Interviewer: What is the target?

Designer: It is Cas2, a CRISPR-associated endoribonuclease from a Leptospiraceae bacterium. The binder is an antibody Fv, numbered sequentially along each chain.

Interviewer: Here is the target sequence: MKNLWIISYDISNPKRLRKVAKFLEGYGTRIQESVFKVYVNDRDIEKIKWELTKKIEEIDSIFYFRFCNSCAERIQNQNPKLFQFDKDLTFRIF

And the starting heavy and light chains: VH: EVQLQQSGAELVRPGALVKLSCKASGFTIRGRRIHWVKQRPEQGLEWIGWILAGKGKTIYDPRFRGKASITADTSSNTAYLQLSSLTSEDAAVYYCATGARGLHGTPYYWGQGTTLTVSA VL: DIQMTQSPSSLFASLGGKVTITCKASQDITVELAWFQHKPGKGPRLLIHYYKHLGPGIPSRFSGSGSGRDYSFSISNLEPEDIATYYCLQFSLSYTFGGGTKLEIK

This is the structural model for those sequences.
Amino acid sequence: MKNLWIISYDISNPKRLRKVAKFLEGYGTRIQESVFKVYVNDRDIEKIKWELTKKIEEIDSIFYFRFCNSCAERIQNQNPKLFQFDKDLTFRIF
Amino acid sequence: EVQLQQSGAELVRPGALVKLSCKASGFTIRGRRIHWVKQRPEQGLEWIGWILAGKGKTIYDPRFRGKASITADTSSNTAYLQLSSLTSEDAAVYYCATGARGLHGTPYYWGQGTTLTVSA
Amino acid sequence: DIQMTQSPSSLFASLGGKVTITCKASQDITVELAWFQHKPGKGPRLLIHYYKHLGPGIPSRFSGSGSGRDYSFSISNLEPEDIATYYCLQFSLSYTFGGGTKLEIK
């Protein structure tokens, strides 16, 4: 089963920042400067966490926010064109 | 070689205060999380907290707030654990630890431990 | 706060045998779990990182598995040097050790 995850990071080094962002683009969409949304199953989030821990240093931080589908429907955005959650089988964020 | 060298055994009285040290060699502690862990013989390992050396940010397990204070001095490459208002429950072996590159999230390098004894 | 329940608290096993230790978290920790070996007079030794990945220099007879809240750690082909206490550590929200498992070999 897939869930919506919001991944937020604080990485001070520009080279590491670019590597993390490029990696996350393979799984989902940037919604703010250092915030990605991904819609993935448990296997993929496991791989994401494992690969990201190899790309960061201890001064960097990453948060992983998992949403159940009903909770994801209640995420609010002042610019709604940037994020829209759909609980149907074909989940896409425009 | 990466090493964490801890201060020697301590014998202290109830109600006293003690400051344990953890000196790093083979790396600089700046930008690193330095953890402190308590081990009582029959109680297992308990995580106390960490400091992000250089930045000074600390995080503590709630059970140790008011008991433990973690500091670091990047100029001497040394981290410290201060324990206040000592009781027999504080008698334990205390470890410092830090992560390794590519293994972030968990401690990897550990000190040898410092034995703290609290006697009447 | 995340609580870790580690089972069993102690084990007896034979040389060359296999043992399995479990840890259950009070909430989903999504593979953010490590396994440590601890012997008296020494600092703990990292065996398994991110639930299943071997630490540096750790032989493949150590293994880990699990998901969500439930994690297992196994040692196969037991050797005398495996006499130790073993701990899980969650690092998803803060840090919490399991209660430990003392392994004795006869």
């Amino acid at each position: 089963m897939k869930n919506l995850w919001i991944i937020s990071y604080d990485i001070s080094n520009p080279k590491r920042l670019r590597k993390v962002a490029k990696f996350l683009e393979g799984y989902g969409t940037r919604i703010q400067e250092s915030v990605f949304k991904v819609y993935v199953n448990d296997r993929d989030i496991e791989k994401i966490k494992w690969e990201l821990t190899k790309k960061i240093e201890e001064i960097d931080s990453i948060f992983y926010f998992r949403f159940c589908n009903s909770c994801a429907e209640r995420i609010q955005n002042q610019n709604p064109k940037l994020f829209q959650f759909d609980k149907d089988l074909t989940f896409r964020i425009f | 070689e990466v090493q964490l060298q801890q201060s020697g055994a301590e014998l202290v009285r109830p109600g006293a205060l003690v400051k344990l040290s953890c000196k790093a060699s083979g790396f600089t502690i700046r930008g690193r999380r330095i953890h402190w862990v308590k081990q009582r013989p029959e109680q297992g390992l308990e995580w106390i907290g960490w400091i992000l050396a250089g930045k000074g940010k600390t995080i503590y397990d709630p059970r140790f707030r008011g008991k433990a204070s973690i500091t670091a001095d990047t100029s001497s490459n040394t981290a410290y654990l201060q324990l206040s208002s000592l009781t027999s429950e504080d008698a334990a072996v205390y470890y410092c630890a830090t992560g390794a590159r590519g293994l972030h999230g968990t401690p990897y390098y550990w000190g040898q431990g410092t034995t703290l004894t609290v006697s009447a | 706060d995340i609580q870790m329940t580690q089972s069993p608290s102690s084990l007896f096993a034979s040389l060359g045998g296999k043992v399995t230790i479990t840890c259950k978290a009070s909430q989903d920790i999504t593979v953010e779990l490590a396994w440590f070996q601890h012997k008296p007079g020494k600092g703990p030794r990292l065996l398994i990182h991110y639930y299943k990945h071997l630490g540096p220099g750790i032989p493949s007879r150590f293994s880990g598995s699990g998901s969500g809240r439930d994690y297992s750690f196994s040692i196969s082909n037991l050797e005398p040097e495996d006499i130790a206490t073993y701990y899980c550590l969650q690092f998803s929200l803060s840090y919490t050790f399991g209660g430990g498992t003392k392994l004795e070999i006869k």

Where is the site?

Designer: The light chain meets a target helix bearing E46, K49, W50 and T53, plus strand residues W5 and R66. The heavy chain mainly covers the following loop, I56 to I59. All structures and binding outcomes here are predictions from modelled interfaces, not measurements.

Interviewer: What does light T30D + Y51S do?

Designer: It underperforms in silico, with no reliable pose. T30 in CDR-L1 originally touches target W5 and K49, while Y51 in CDR-L2 hydrogen-bonds to target E46. Aspartate may suit the W5 ring poorly, but the two effects are inseparable.

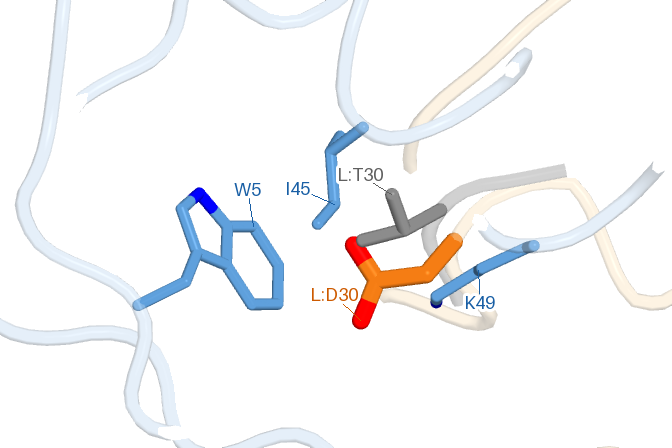
Light T30D near target W5, I45 and K49, with the old side chain gray, the new orange and the target blue. Here and below, any dashes link polar atoms that lie close in one sampled model; the discussion ignores those that don't recur across predictions.

Interviewer: And heavy H104D with light T30I + H53F?

Designer: This also underperforms, and its placement is uncertain. In the parent sequence, our running best, H104 in CDR-H3 lies against target I56 and E58, and H53 in CDR-L2 against target W50. An aspartate beside E58 could be repelled.

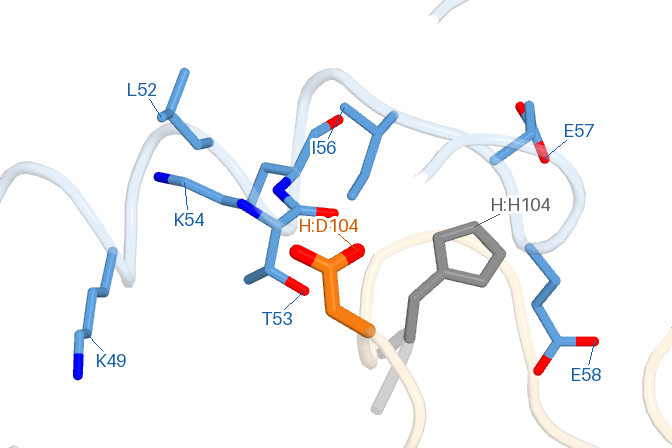
Heavy H104D, overlaid on the parent pose, near target T53, I56 and E58.

Interviewer: Next is heavy R32I + R33Y with light V31I.

Designer: The variant underperforms and yields no trustworthy pose. Both CDR-H1 arginines sit by target E58, with R33 making a backbone hydrogen bond, and light V31 touches target E46. Removing positive charge beside an acidic loop may hurt.

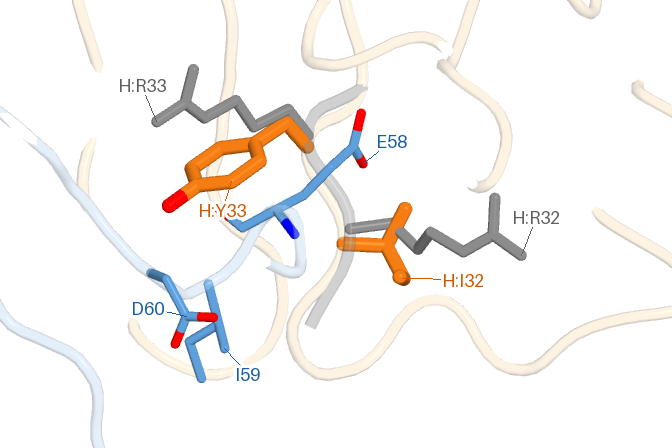
Heavy R32I + R33Y, overlaid on the parent pose, near target E58, I59 and D60.

Interviewer: What about light V31F + Y51W?

Designer: It underperforms the parent sequence. Both original residues rest against target E46, and larger rings might crowd that spot, though the pose is too uncertain to tell.

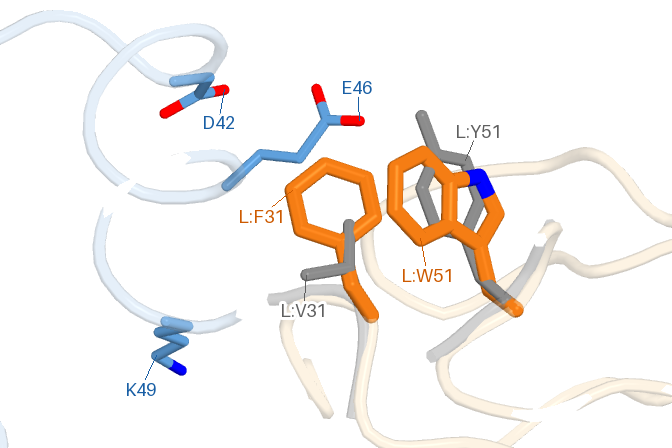
Light V31F + Y51W near target D42, E46 and K49.

Interviewer: How does heavy I29L + G56R with light Y51A fare?

Designer: It outperforms in silico and becomes the parent sequence. Alanine gives up the tyrosine's packing and hydrogen bond with target E46, so those appear dispensable. The heavy positions, in CDR-H1 and CDR-H2, make no lasting contact before or after, leaving the gain unexplained.

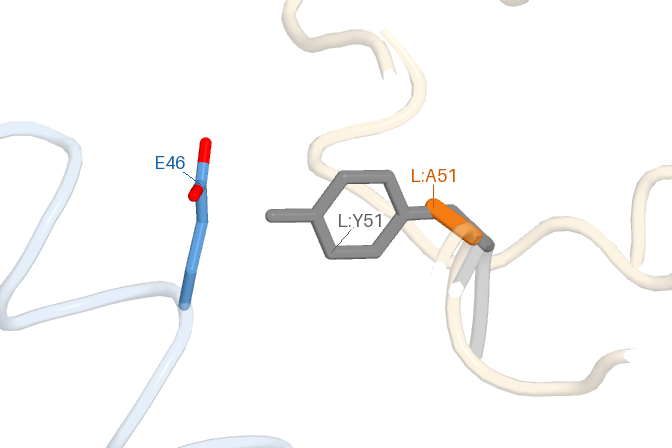
Light Y51A beside target E46.

Interviewer: Then heavy T98I + G102N, in CDR-H3?

Designer: The pair performs about the same and is dropped. Isoleucine loses a faint contact with target E58, while asparagine only grazes target T53 and K54, as glycine does.

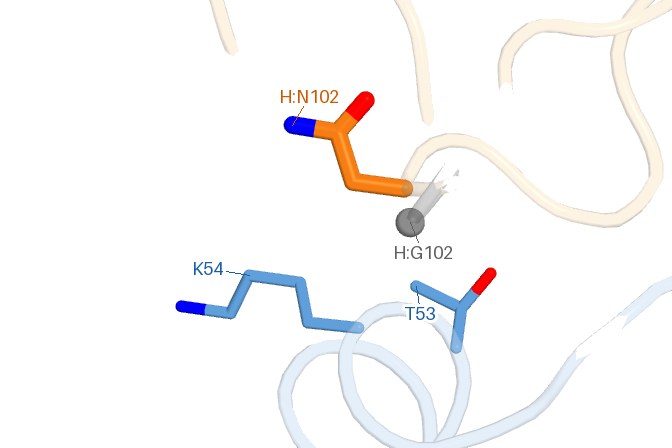
Heavy G102N near target T53 and K54.

Interviewer: What comes of heavy K57D + H104P?

Designer: This step outperforms, and both replacements carry forward. Proline keeps the packing on target T53, I56 and E58 but loses the backbone hydrogen bond to T53. Heavy R101's salt bridge to target E57 and light T30's contact with target W5 also go. Position 57, in CDR-H2, stays out of steady contact. Proline may stiffen CDR-H3 usefully, but neither replacement is isolated.

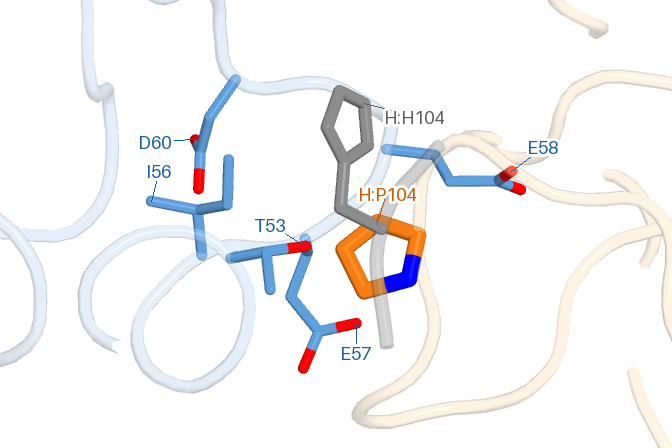
Heavy H104P near target T53, I56, E57 and E58.

Interviewer: And light Y50A alone?

Designer: It underperforms by a wide margin, leaving no dependable pose. This CDR-L2 tyrosine spans target K49, W50 and T53, a stretch of helix that alanine is presumably too small to cover.

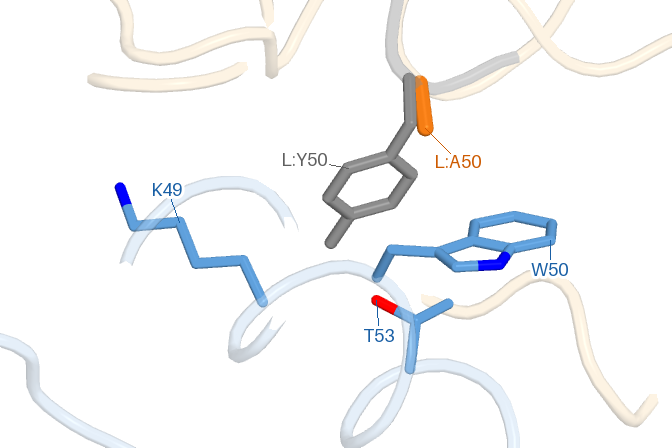
Light Y50A facing target K49, W50 and T53.

Interviewer: What of heavy L52H with light V31Y?

Designer: That underperforms badly, with no credible pose. L52 in CDR-H2 makes a hydrophobic contact with target I59, which polar histidine may match poorly. Tyrosine, like phenylalanine earlier, could be too bulky by target E46.

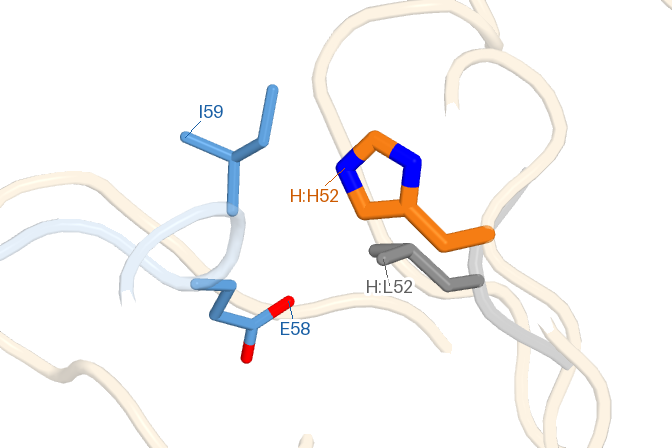
Heavy L52H near target E58 and I59.

Interviewer: Now heavy R33Y + P104E with light H53I.

Designer: The combination heavily underperforms, and no pose is convincing. It alters the binder's contacts with target E58 and W50 together. Like the earlier aspartate, glutamate at heavy 104 would face an acidic loop, a plausible liability.

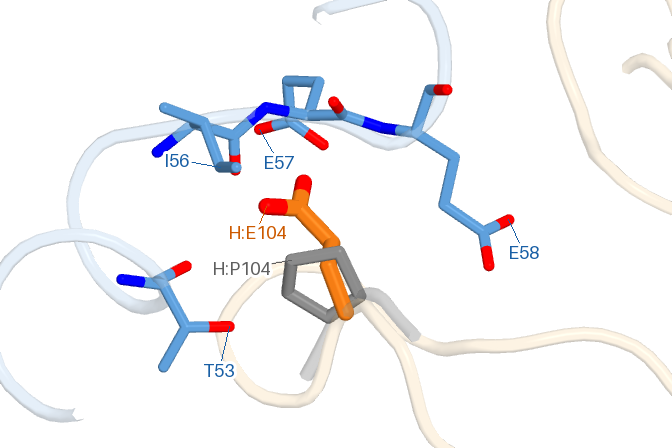
Heavy P104E, overlaid on the parent pose, near target T53, I56, E57 and E58.

Interviewer: How about heavy L52Y with light T30G + H53M?

Designer: It falls far short, underperforming without a clear pose. The original residues pack against target I59, K49 and W50, respectively. Tyrosine adds bulk, glycine removes a side chain and methionine removes a ring; any could be responsible.

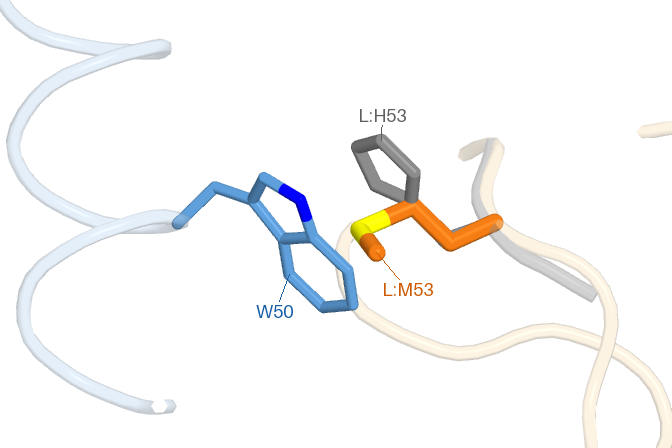
Light H53M, overlaid on the parent pose, beside target W50.

Interviewer: What does heavy G31Y do?

Designer: It is about level with the parent sequence and is not kept. This CDR-H1 glycine merely brushes target E58 and I59. Tyrosine packs against I59, and heavy K55 gains a hydrogen bond to that residue's backbone, yet no predicted benefit follows.

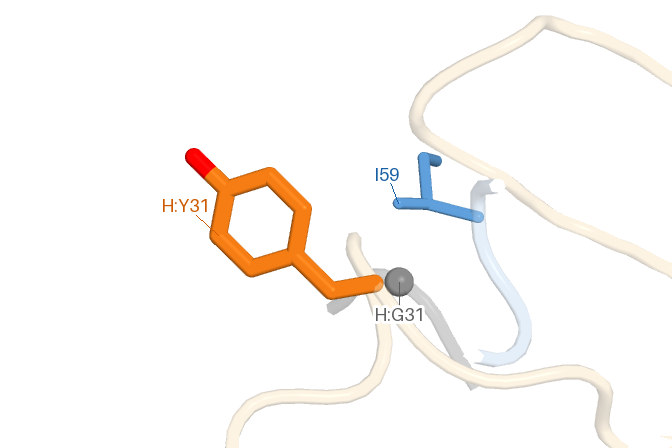
Heavy G31Y beside target I59.

Interviewer: And light T30W + Y50L?

Designer: The result underperforms sharply. Tryptophan trades target K49 for W5 and R66, while leucine keeps only target W50. Light D28 loses its salt bridge to target R66 and light E32 its packing on K49, although heavy R101 regains target E57. As with alanine, losing Y50's broad ring probably matters.

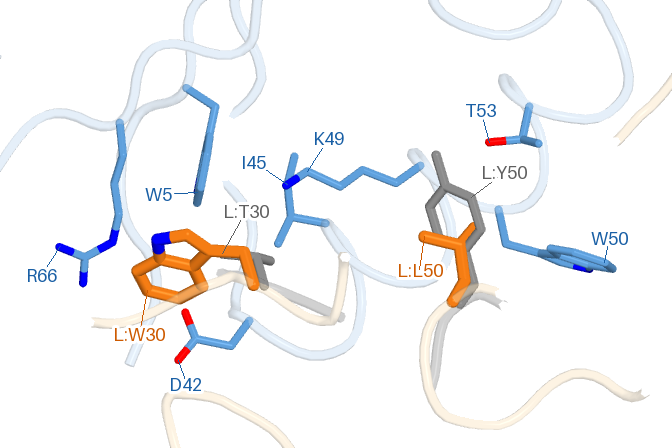
Light T30W + Y50L near target W5, K49, W50, T53 and R66.

Interviewer: Next comes heavy G31N + R32N with light T30R.

Designer: It underperforms. The pose shifts, both asparagines hydrogen-bond to target E57, and heavy R33 gains a salt bridge to target E58. However, light position 30 leaves target K49, heavy P104 leaves target I56 and E58, and the light D28 bridge to target R66 breaks. The new polar contacts apparently fail to repay those losses.

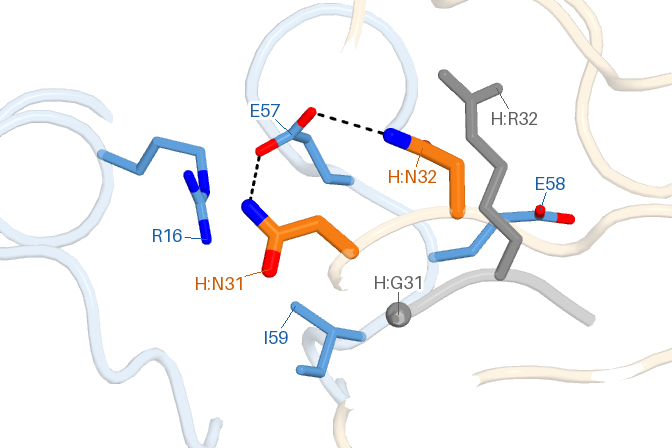
Heavy G31N + R32N near target E57, E58 and I59.

Interviewer: What about heavy L103I?

Designer: Performance is essentially unchanged, so leucine stays. Neither isomer makes steady target contact from this CDR-H3 position.

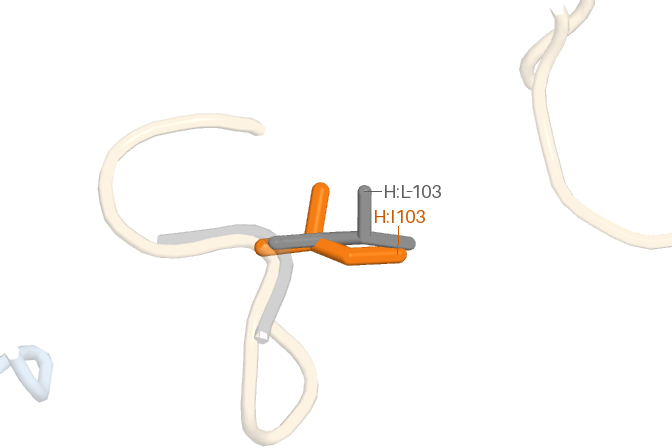
Heavy L103I, with no target residue close enough to show.

Interviewer: And light H53V alone?

Designer: It underperforms greatly, and the pose becomes unreliable. Histidine lies against target W50. Since variants carrying phenylalanine, isoleucine or methionine also lose, its combination of flat shape and polarity may be what suits the tryptophan.

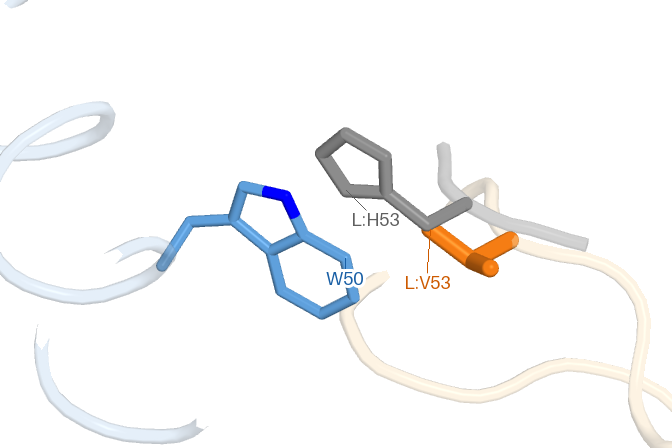
Light H53V beside target W50.

Interviewer: How does heavy G31Y + R32K + G105T do?

Designer: It outperforms and becomes the parent sequence. Tyrosine again meets target I59, and lysine forms a salt bridge with target E58, which arginine only skims. Position 105 in CDR-H3 moves its faint contact from E58 to target T53. Heavy K55 also pairs with target D10, heavy G99 regains its backbone hydrogen bond to E58, and heavy P104 reaches target E57. G31Y alone is neutral, so better charge pairing may contribute, though the credit cannot be assigned.

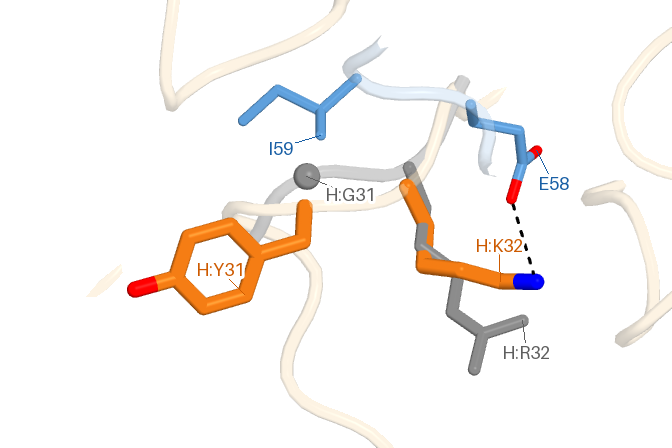
Heavy G31Y + R32K near target E58 and I59.

Interviewer: What does heavy L103I do on this parent sequence?

Designer: Here it outperforms in silico and is kept. There is still no steady target contact, so contacts offer no explanation. Its branching might shape CDR-H3 differently now that T105 is nearby.

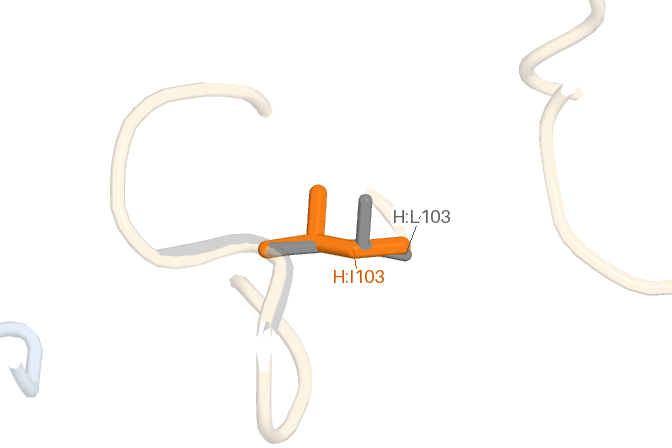
Heavy L103I, with no target residue within drawing range.

Interviewer: Which design is best overall?

Designer: That one, which far outperforms the start in silico and has a confidently predicted interface. It carries heavy I29L + G31Y + R32K + G56R + K57D + L103I + H104P + G105T and light Y51A.

Its sequences are: VH: EVQLQQSGAELVRPGALVKLSCKASGFTLRYKRIHWVKQRPEQGLEWIGWILAGKRDTIYDPRFRGKASITADTSSNTAYLQLSSLTSEDAAVYYCATGARGIPTTPYYWGQGTTLTVSA VL: DIQMTQSPSSLFASLGGKVTITCKASQDITVELAWFQHKPGKGPRLLIHYAKHLGPGIPSRFSGSGSGRDYSFSISNLEPEDIATYYCLQFSLSYTFGGGTKLEIK

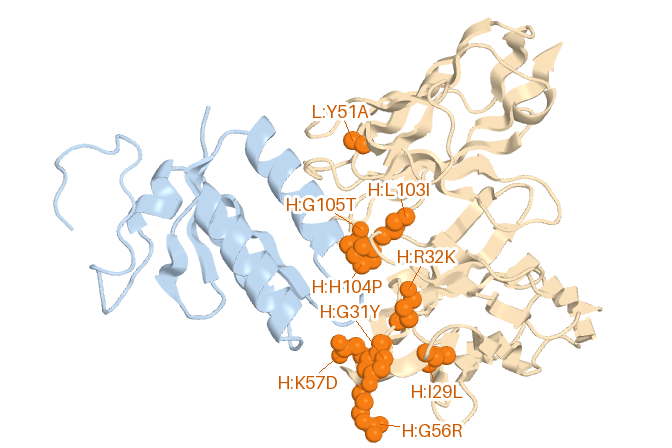
The final complex, with the target pale blue, the binder pale orange and changed side chains as orange spheres.

Interviewer: What does this target want from a binder?

Designer: On the helix, the predictions favor light Y50's broad ring across target K49, W50 and T53, with light H53 and framework H49 also against W50. Single replacements support Y50 and H53 most directly. The favored design keeps compact light T30 and V31, with acidic light D28 and E32 pairing with target R66 and K49. Light 51 can be small.

At the loop, the predictions favor heavy L52 and Y31 against target I59, proline at heavy 104, and positive heavy K32 and K55 for target E58 and D10. Heavy R33 and G99 hold E58 through backbone hydrogen bonds.

They argue against shrinking light Y50 or replacing light H53. On weaker evidence from combined replacements, they also disfavor acids at heavy 104, rings at light 31 or heavy 52, tyrosine at heavy 33, and changes to light T30.